Student: What surface does this nanobody cover on human T cell receptor beta variable 6-1?

The target sequence is: GVTQTPKFQVLKTGQSMTLQCAQDMNHNSMYWYRQDPGMGLRLIYYSASEGTTDKGEVPNGYNVSRLNKREFSLRLESAAPSQTSVYFCASSE

The starting nanobody is: QLQLVESGGGLVQAGGSMRLSCAASRNIIRLSMGWHRQAPGKQRELVAKIVIPLIFSADSVKGRFTISRDNTKNTVYLQMNSLKVEDTAVYYCAAIELGDDELYWGQGTQVTVSS

The predicted pose of the binder on its target:
């Protein structure tokens, strides 16, 4: 399946944080989303295959790393109040 | 330079079904596309959205409305089942190109559900 950590985190403005995602399904594609009231699900970044990443709908304020085929991390270098959200990772073949 | 044209709206009895279509003027592979609706006197609200590869639906329509896309026809569909009077609204197709902040809207199609 897909595992992401942490499940919950409180940050002060300006703090850095990395969200981790791993999958054991040997999937090529991995995705990071945020979900917000009234705005639904929005794609932040995705990785179509190992070694590549591309911007989604709302990439500003985020960076990603496709560490290997299994792992795709989402980095907030300097947290802002607008980044308060529920974050989801997904993978697909 | 993206045009979105909705079709399929009209009058339907409560409990009935209807399918809306949104045809895009170009390839939709790099688009995030969805449907919003606006009832008289209410704010426009998101109904359903395809955000590759996932689908999002509002709680009020889960289990009744299904969004899908056909990349070969550059079209997104909204299948609406078990329609209720409160589903009466103008339905708008919306799209965002990935990596770009530009939001495109169609002109809307009226759906009226009669009791």
């Amino acid at each position: 399946g897909v595992t992401q950590t942490p499940k919950f985190q409180v940050l002060k403005t300006g703090q850095s944080m990395t969200l981790q995602c791993a999958q054991d399904m040997n999937h090529n594609s991995m995705y990071w989303y945020r979900q917000d009231p009234g705005m639904g699900l929005r794609l932040i970044y995705y990785s179509a295959s190992e070694g590549t990443t591309d911007k989604g709908e709302v990439p500003n304020g985020y960076n990603v790393s496709r560490l290997n085929k299994r792992e795709f991390s989402l980095r907030l270098e300097s947290a802002a109040p607008s980044q308060t959200s529920v974050y989801f990772c997904a993978s697909s073949e | 330079q993206l045009q979105l044209v909705e079709s399929g709206g009209g009058l339907v009895q409560a409990g009935g079904s209807m399918r809306l279509s949104c045809a895009a003027s170009r390839n939709i592979i790099r688009l995030s596309m969805g449907w919003h609706r606006q009832a008289p006197g209410k704010q426009r609200e998101l109904v359903a959205k395809i955000v590759i590869p996932l689908i999002f639906s509002a709680d009020s329509v889960k289990g009744r409305f299904t969004i899908s896309r056909d990349n070969t026809k550059n079209t997104v569909y909204l299948q609406m089942n078990s329609l209720k009077v409160e589903d009466t609204a103008v339905y708008y197709c919306a799209a965002i190109e990935l990596g770009d902040d530009e939001l495109y809207w169609g002109q809307g199609t009226q759906v009226t559900v009669s009791s």

Tutor: It covers a face of beta strands bearing the target's Y31, Y33, L41 and L43, along with a neighbouring loop that holds D54, G56 and E57. The binder's CDR2 lies mainly on the strands, while CDR1 and CDR3 meet the acidic loop. Numbering is sequential along each chain, with no antibody scheme. Every structure and outcome here comes from computation, and none from measurement.

Student: The starting nanobody is our working design, then. What does I96Y in CDR3 do in the first round?

Tutor: Predicted affinity decreases. The binder's I96 rests against target E57, whereas the tyrosine variant cannot be placed reliably on the target. The long aromatic side chain may be too much for that space. I96 stays.

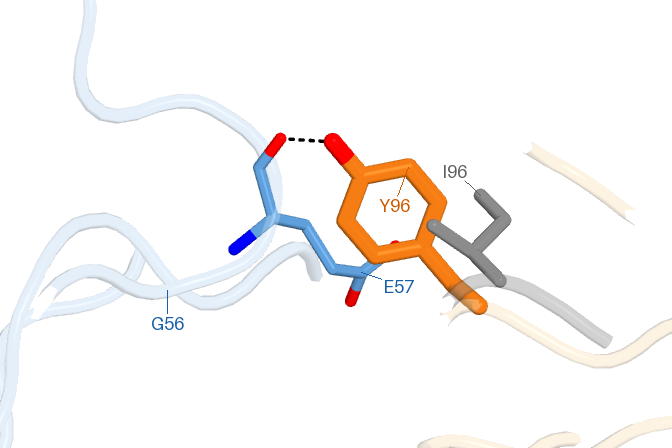
I96Y is shown with target G56 and E57, with the old side chain gray, the new one orange and the target's residues blue. Here and below, any dashes link polar atoms that lie close in one sampled model; the text counts only contacts that most of the models share.

Student: What about G99A, in the same loop?

Tutor: Computed binding goes down sharply. The backbone of binder G99 hydrogen-bonds to the backbone of target G56, and with alanine no dependable binding arrangement emerges. Glycine allows close approaches and backbone angles that other residues resist, which this bond may require. The edit is dropped.

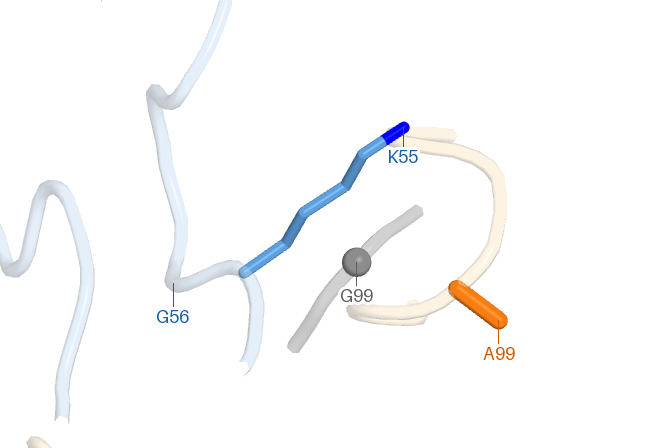
G99A is shown beside target K55 and G56.

Student: And L98F next door?

Tutor: This variant is predicted to bind more tightly. The binder's L98 touches target L43 and G56; phenylalanine keeps both and also reaches Y46 and E57. Its broad, flat ring probably covers the junction between strands and loop more fully. L98F enters the working design.

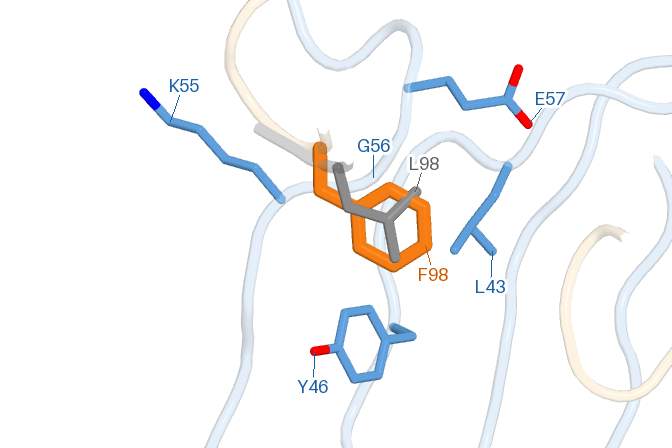
L98F appears among target L43, Y46, G56 and E57.

Student: How does L31M in CDR1 fare?

Tutor: It is superior by the score and is carried forward. Neither leucine nor methionine at binder position 31 makes a lasting contact with the target, so the contacts do not explain the gain. An effect on how CDR1 folds is one possibility.

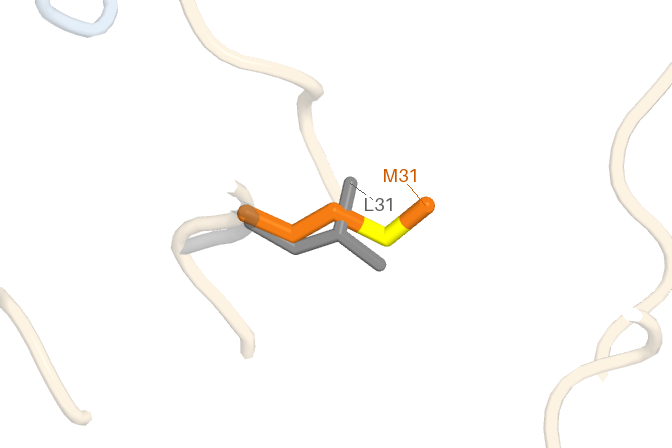
L31M is shown with no target residue close enough to draw.

Student: Moving to CDR2, what happens with I52P?

Tutor: Predicted affinity is essentially unchanged. The binder's I52 leans on target Y31 and hydrogen-bonds through its backbone to target Y33. Proline keeps the bond and gives up the packing, which suggests that the isoleucine side chain contributes little. The working design retains I52.

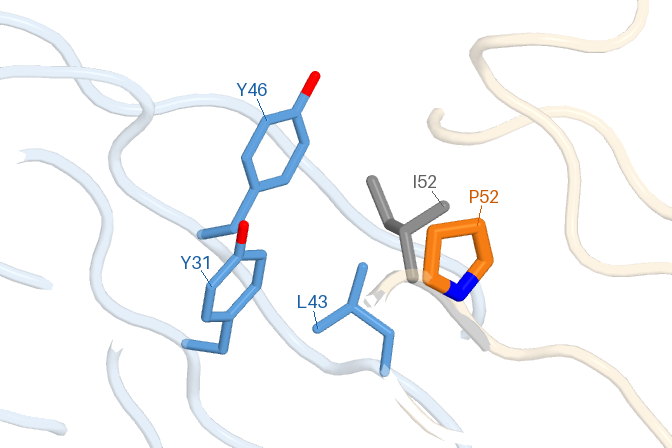
I52P is drawn with target Y31, L43 and Y46.

Student: What does the round with K49M show?

Tutor: The edit is expected to reduce affinity greatly. The binder's K49 forms a salt bridge with target E57 and a hydrogen bond to the backbone of target L41, while methionine only grazes those residues. It has a similar shape but lacks the charged amino group, so that group appears to be what ties the target's loop and strand to the binder. K49 stays.

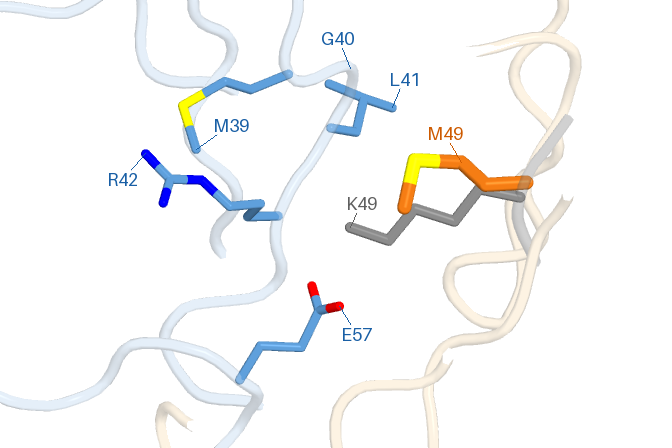
K49M is shown near target G40, L41, R42 and E57.

Student: And V51R, which adds a positive charge?

Tutor: It is far inferior by the score. The binder's V51 nestles among target Y33, L41 and L43, and the arginine variant has no trustworthy placement. A long, charged side chain is probably hard to bury in this hydrophobic patch, even with an acidic loop nearby. Valine remains.

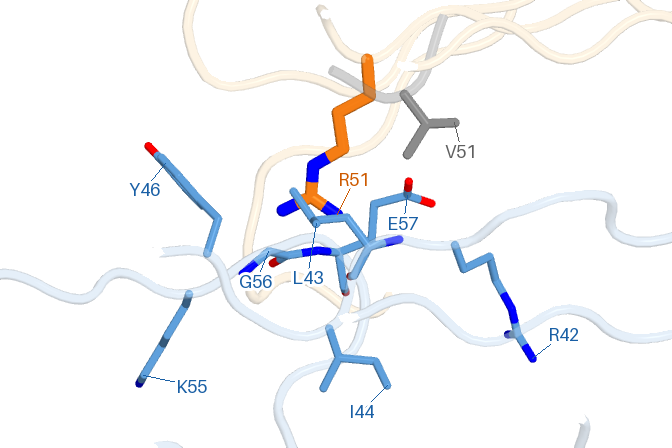
V51R is laid onto the earlier design's pose, near target R42, L43, Y46 and E57.

Student: What comes of S32R+I52L together?

Tutor: The pair is predicted to bind much more weakly. In the working design, S32 hydrogen-bonds to and sits against target E57, while I52 contacts target Y31 and Y33. With both edits the complex is too uncertain to assign contacts. Crowding by arginine is plausible, but this round cannot separate the edits, and neither is kept.

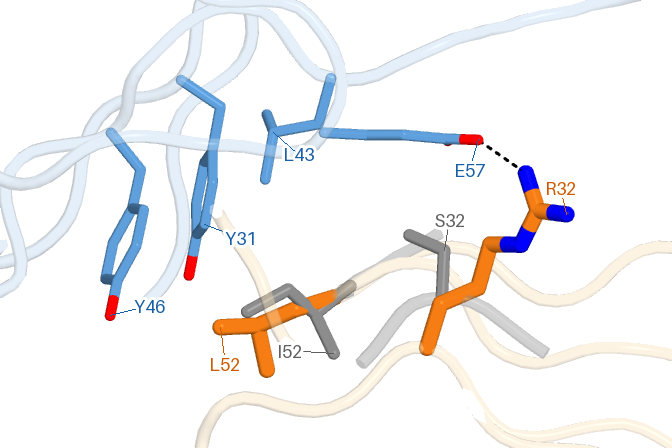
S32R+I52L appears with target Y31, L43, Y46 and E57.

Student: How about I52G+L54M?

Tutor: Computed binding goes up. The binder's G52 only brushes target Y31 and Y33, giving up the packing and backbone bond of I52. At binder position 54, leucine's contacts with target Y33 and L41 give way to methionine's with Y33, F88 and A90.

The binder's neighbouring residues adjust too: V51 gains a backbone hydrogen bond to target Y33 and loses touch with target L41, K49 settles against that leucine, and P53 reaches target S92. A more flexible CDR2 may seat itself better on the strands. The credit belongs to the pair, and both edits join the working design.

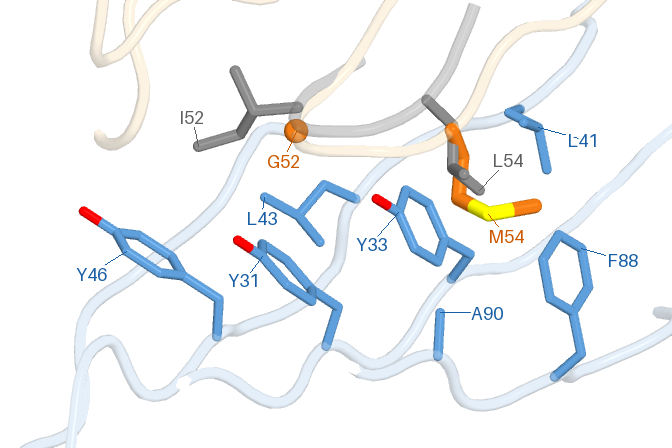
I52G+L54M is shown with target Y31, Y33, L41, F88 and A90.

Student: Back in CDR3, what does F98I do?

Tutor: Predicted affinity decreases steeply. Isoleucine touches target L43, Y46 and G56, just as phenylalanine does. Elsewhere, however, binder R30 loses its salt bridge to target D54, and binder G99 loses its backbone bond to target G56. A new contact between binder F56 and target Q35 evidently does not compensate. The ring may hold the binder in a position that lets those polar bonds form, and F98 is retained.

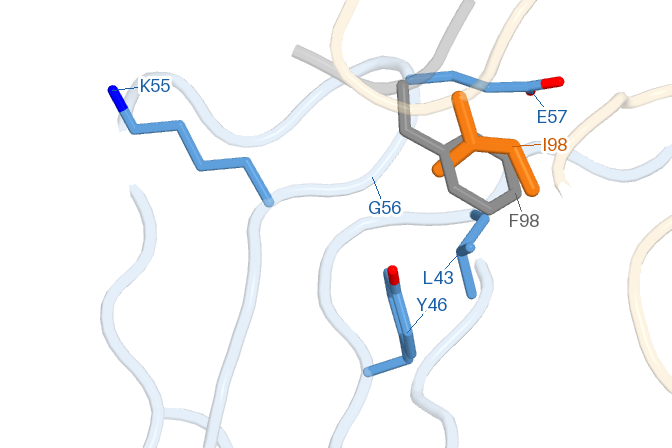
F98I is drawn among target L43, Y46, G56 and E57.

Student: What is the result for D101G?

Tutor: It is expected to enhance affinity. The binder's D101 has no persistent target contact, and glycine only skims target E57. Removing a negative charge near that glutamate could ease repulsion, or glycine could let CDR3 relax; the contacts do not settle it. The working design takes on G101.

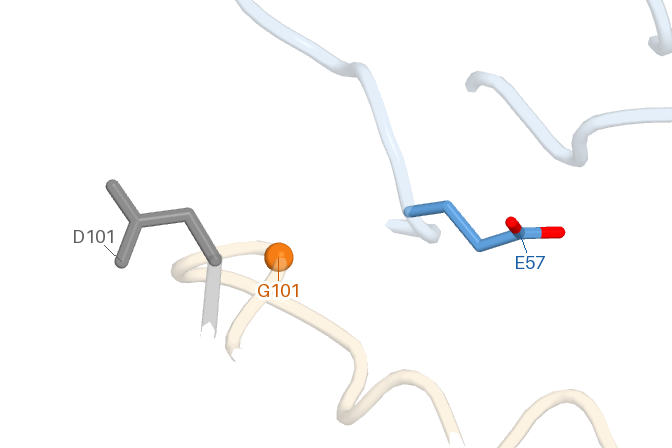
D101G is shown beside target E57.

Student: Then what about G101K at the same spot?

Tutor: Computed binding goes down. The faint contact of glycine with target E57 disappears, and lysine finds no steady partner on the target. An opposite charge nearby does not guarantee a salt bridge. Since glycine outranks both charged residues, small size or flexibility may be what counts, and G101 stays.

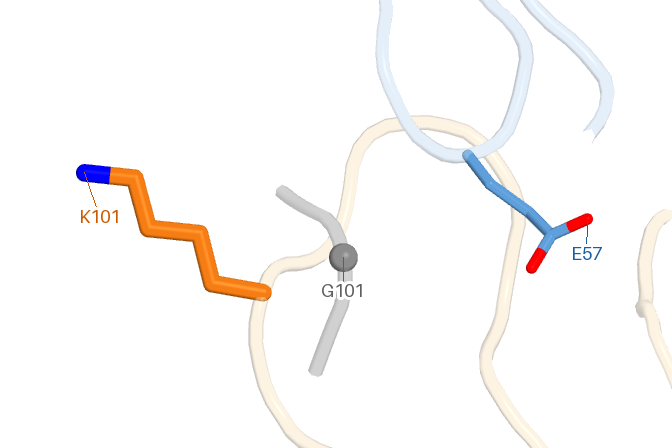
G101K is drawn with target E57.

Student: How does F98Q+G99A compare?

Tutor: By the score, it is greatly inferior. The working design has F98 against target L43, Y46, G56 and E57, and G99 bonded to the target backbone at G56; the variant yields no reliable complex. G99A already causes a large drop alone in an earlier round, so the share due to glutamine is unknown. Both edits are set aside.

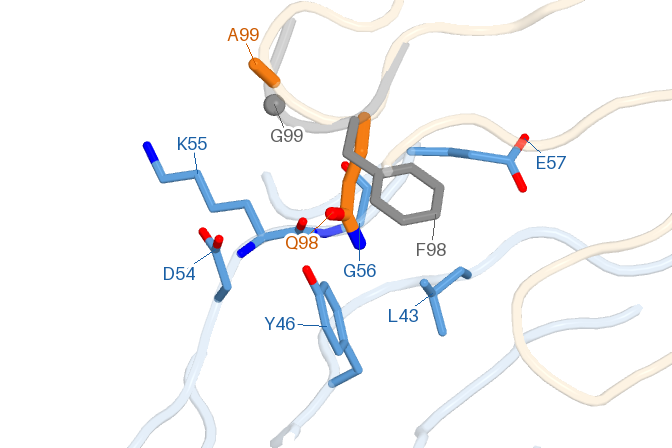
F98Q+G99A is laid onto the earlier design's pose, near target L43, Y46, G56 and E57.

Student: What happens with M54W in CDR2?

Tutor: The variant is predicted to bind more weakly. In the working design, M54 now lies against target Y33, L41 and A90, while tryptophan keeps Y33 and A90 but loses L41. A flexible chain probably follows this surface better than a bulky, rigid ring system. Methionine is kept.

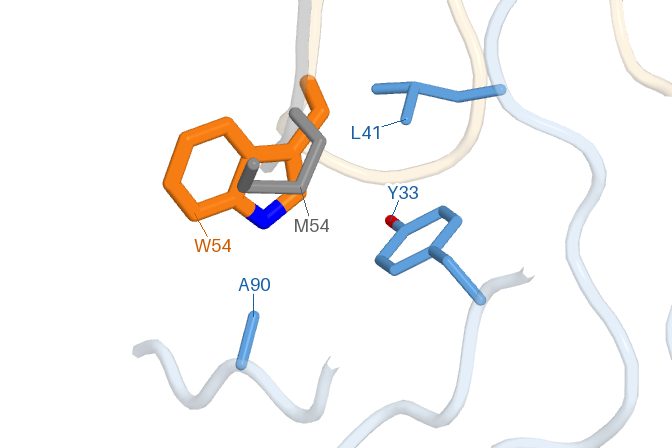
M54W appears with target Y33, L41 and A90.

Student: And I96P, near the base of CDR3?

Tutor: Predicted affinity decreases by a wide margin. Both isoleucine and proline touch target E57, so the contacts offer no explanation. Proline restricts the backbone and removes an amide hydrogen, which could disturb the start of the loop. The binder keeps I96.

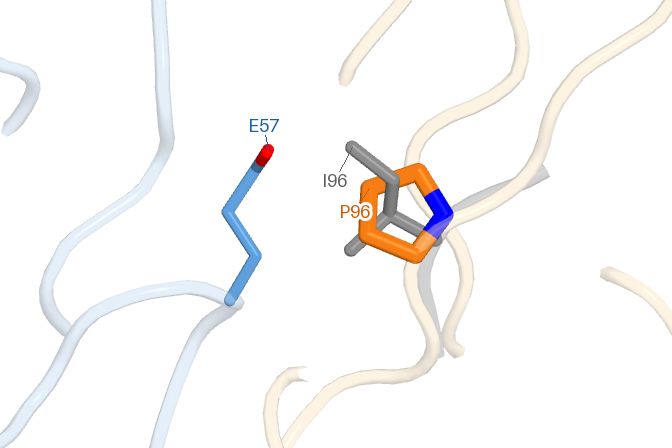
I96P is shown next to target E57.

Student: What does G99S give?

Tutor: It is inferior by the score. The backbone bond from binder G99 to target G56 is lost, and serine makes no stable contact in its place. The penalty is milder than the earlier one for alanine, but both suggest that even a small side chain is unwelcome. Glycine remains.

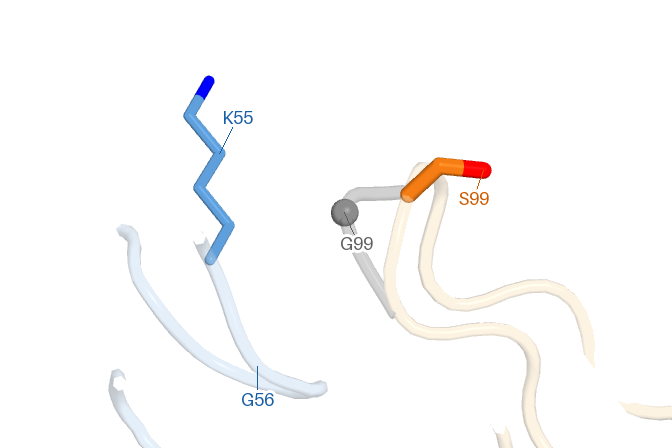
G99S is drawn beside target K55 and G56.

Student: How does S32N in CDR1 turn out?

Tutor: Computed binding goes down markedly. Asparagine still hydrogen-bonds to target E57 but lacks serine's close packing against it. That glutamate also loses its salt bridge with binder K49 and its contact with binder F98, while K49 gains a bond to the backbone of target M39. The larger side chain seems to upset the whole network around the glutamate, so preserving one hydrogen bond is not enough. S32 stays.

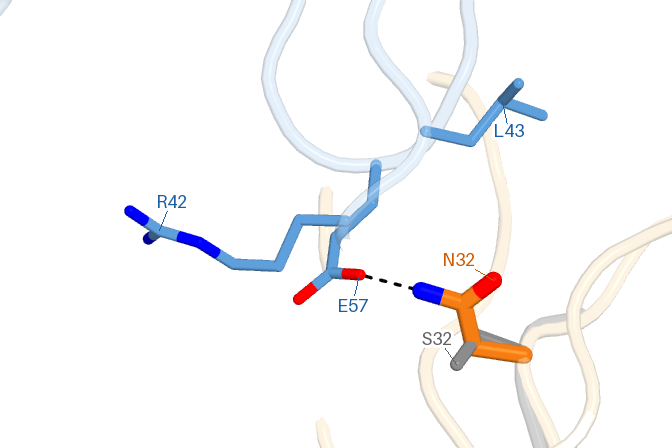
S32N is shown with target R42, L43 and E57.

Student: What about I55Y in CDR2?

Tutor: Predicted affinity stays about level. Either residue at binder position 55 makes only glancing contact with target L41, so the ring probably has little to engage. The working design keeps I55.

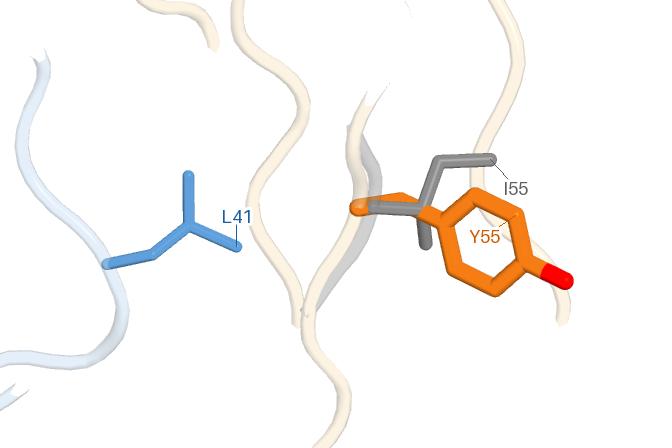
I55Y appears beside target L41.

Student: Which design is best overall?

Tutor: It is the one carrying L31M+I52G+L54M+L98F+D101G. It is far superior to the start by the score, and its interface is predicted with confidence.

Its sequence is: QLQLVESGGGLVQAGGSMRLSCAASRNIIRMSMGWHRQAPGKQRELVAKIVGPMIFSADSVKGRFTISRDNTKNTVYLQMNSLKVEDTAVYYCAAIEFGDGELYWGQGTQVTVSS

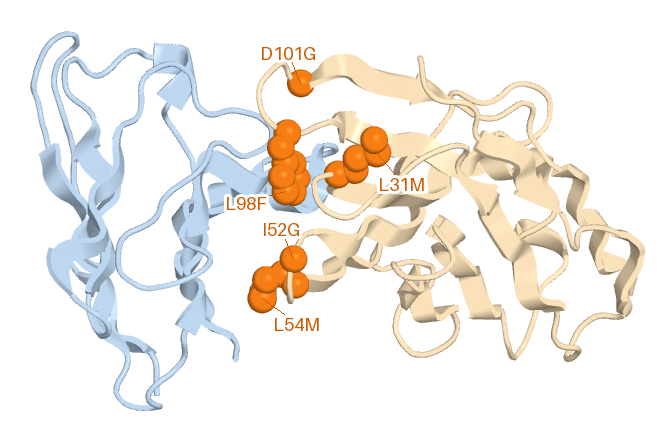
The whole final complex is shown with the target pale blue, the binder pale orange and the side chains that differ from the start as orange spheres.

Student: So what does this target want from a binder?

Tutor: At the acidic loop, the predictions favor precisely placed polar partners. Binder R30 pairs with target D54, while target E57 is met by the binder's charged K49, small S32 and aliphatic I96. An aromatic ring at binder position 98 spans strands and loop, and glycine at 99 allows the backbone bond to target G56.

On the strands, they favor hydrophobic side chains that fit the surface: the binder's compact V51 and P53, flexible M54 introduced together with G52, and F56 over target G40 and L41. Binder M31 and G101 are also preferred, despite little or no direct contact.

The predictions disfavor removing the binder's charge at 49, putting arginine at 51, enlarging 32 or 99, and trading the ring at 98 for isoleucine. They also count against tryptophan at 54, tyrosine or proline at 96, and aspartate or lysine at 101.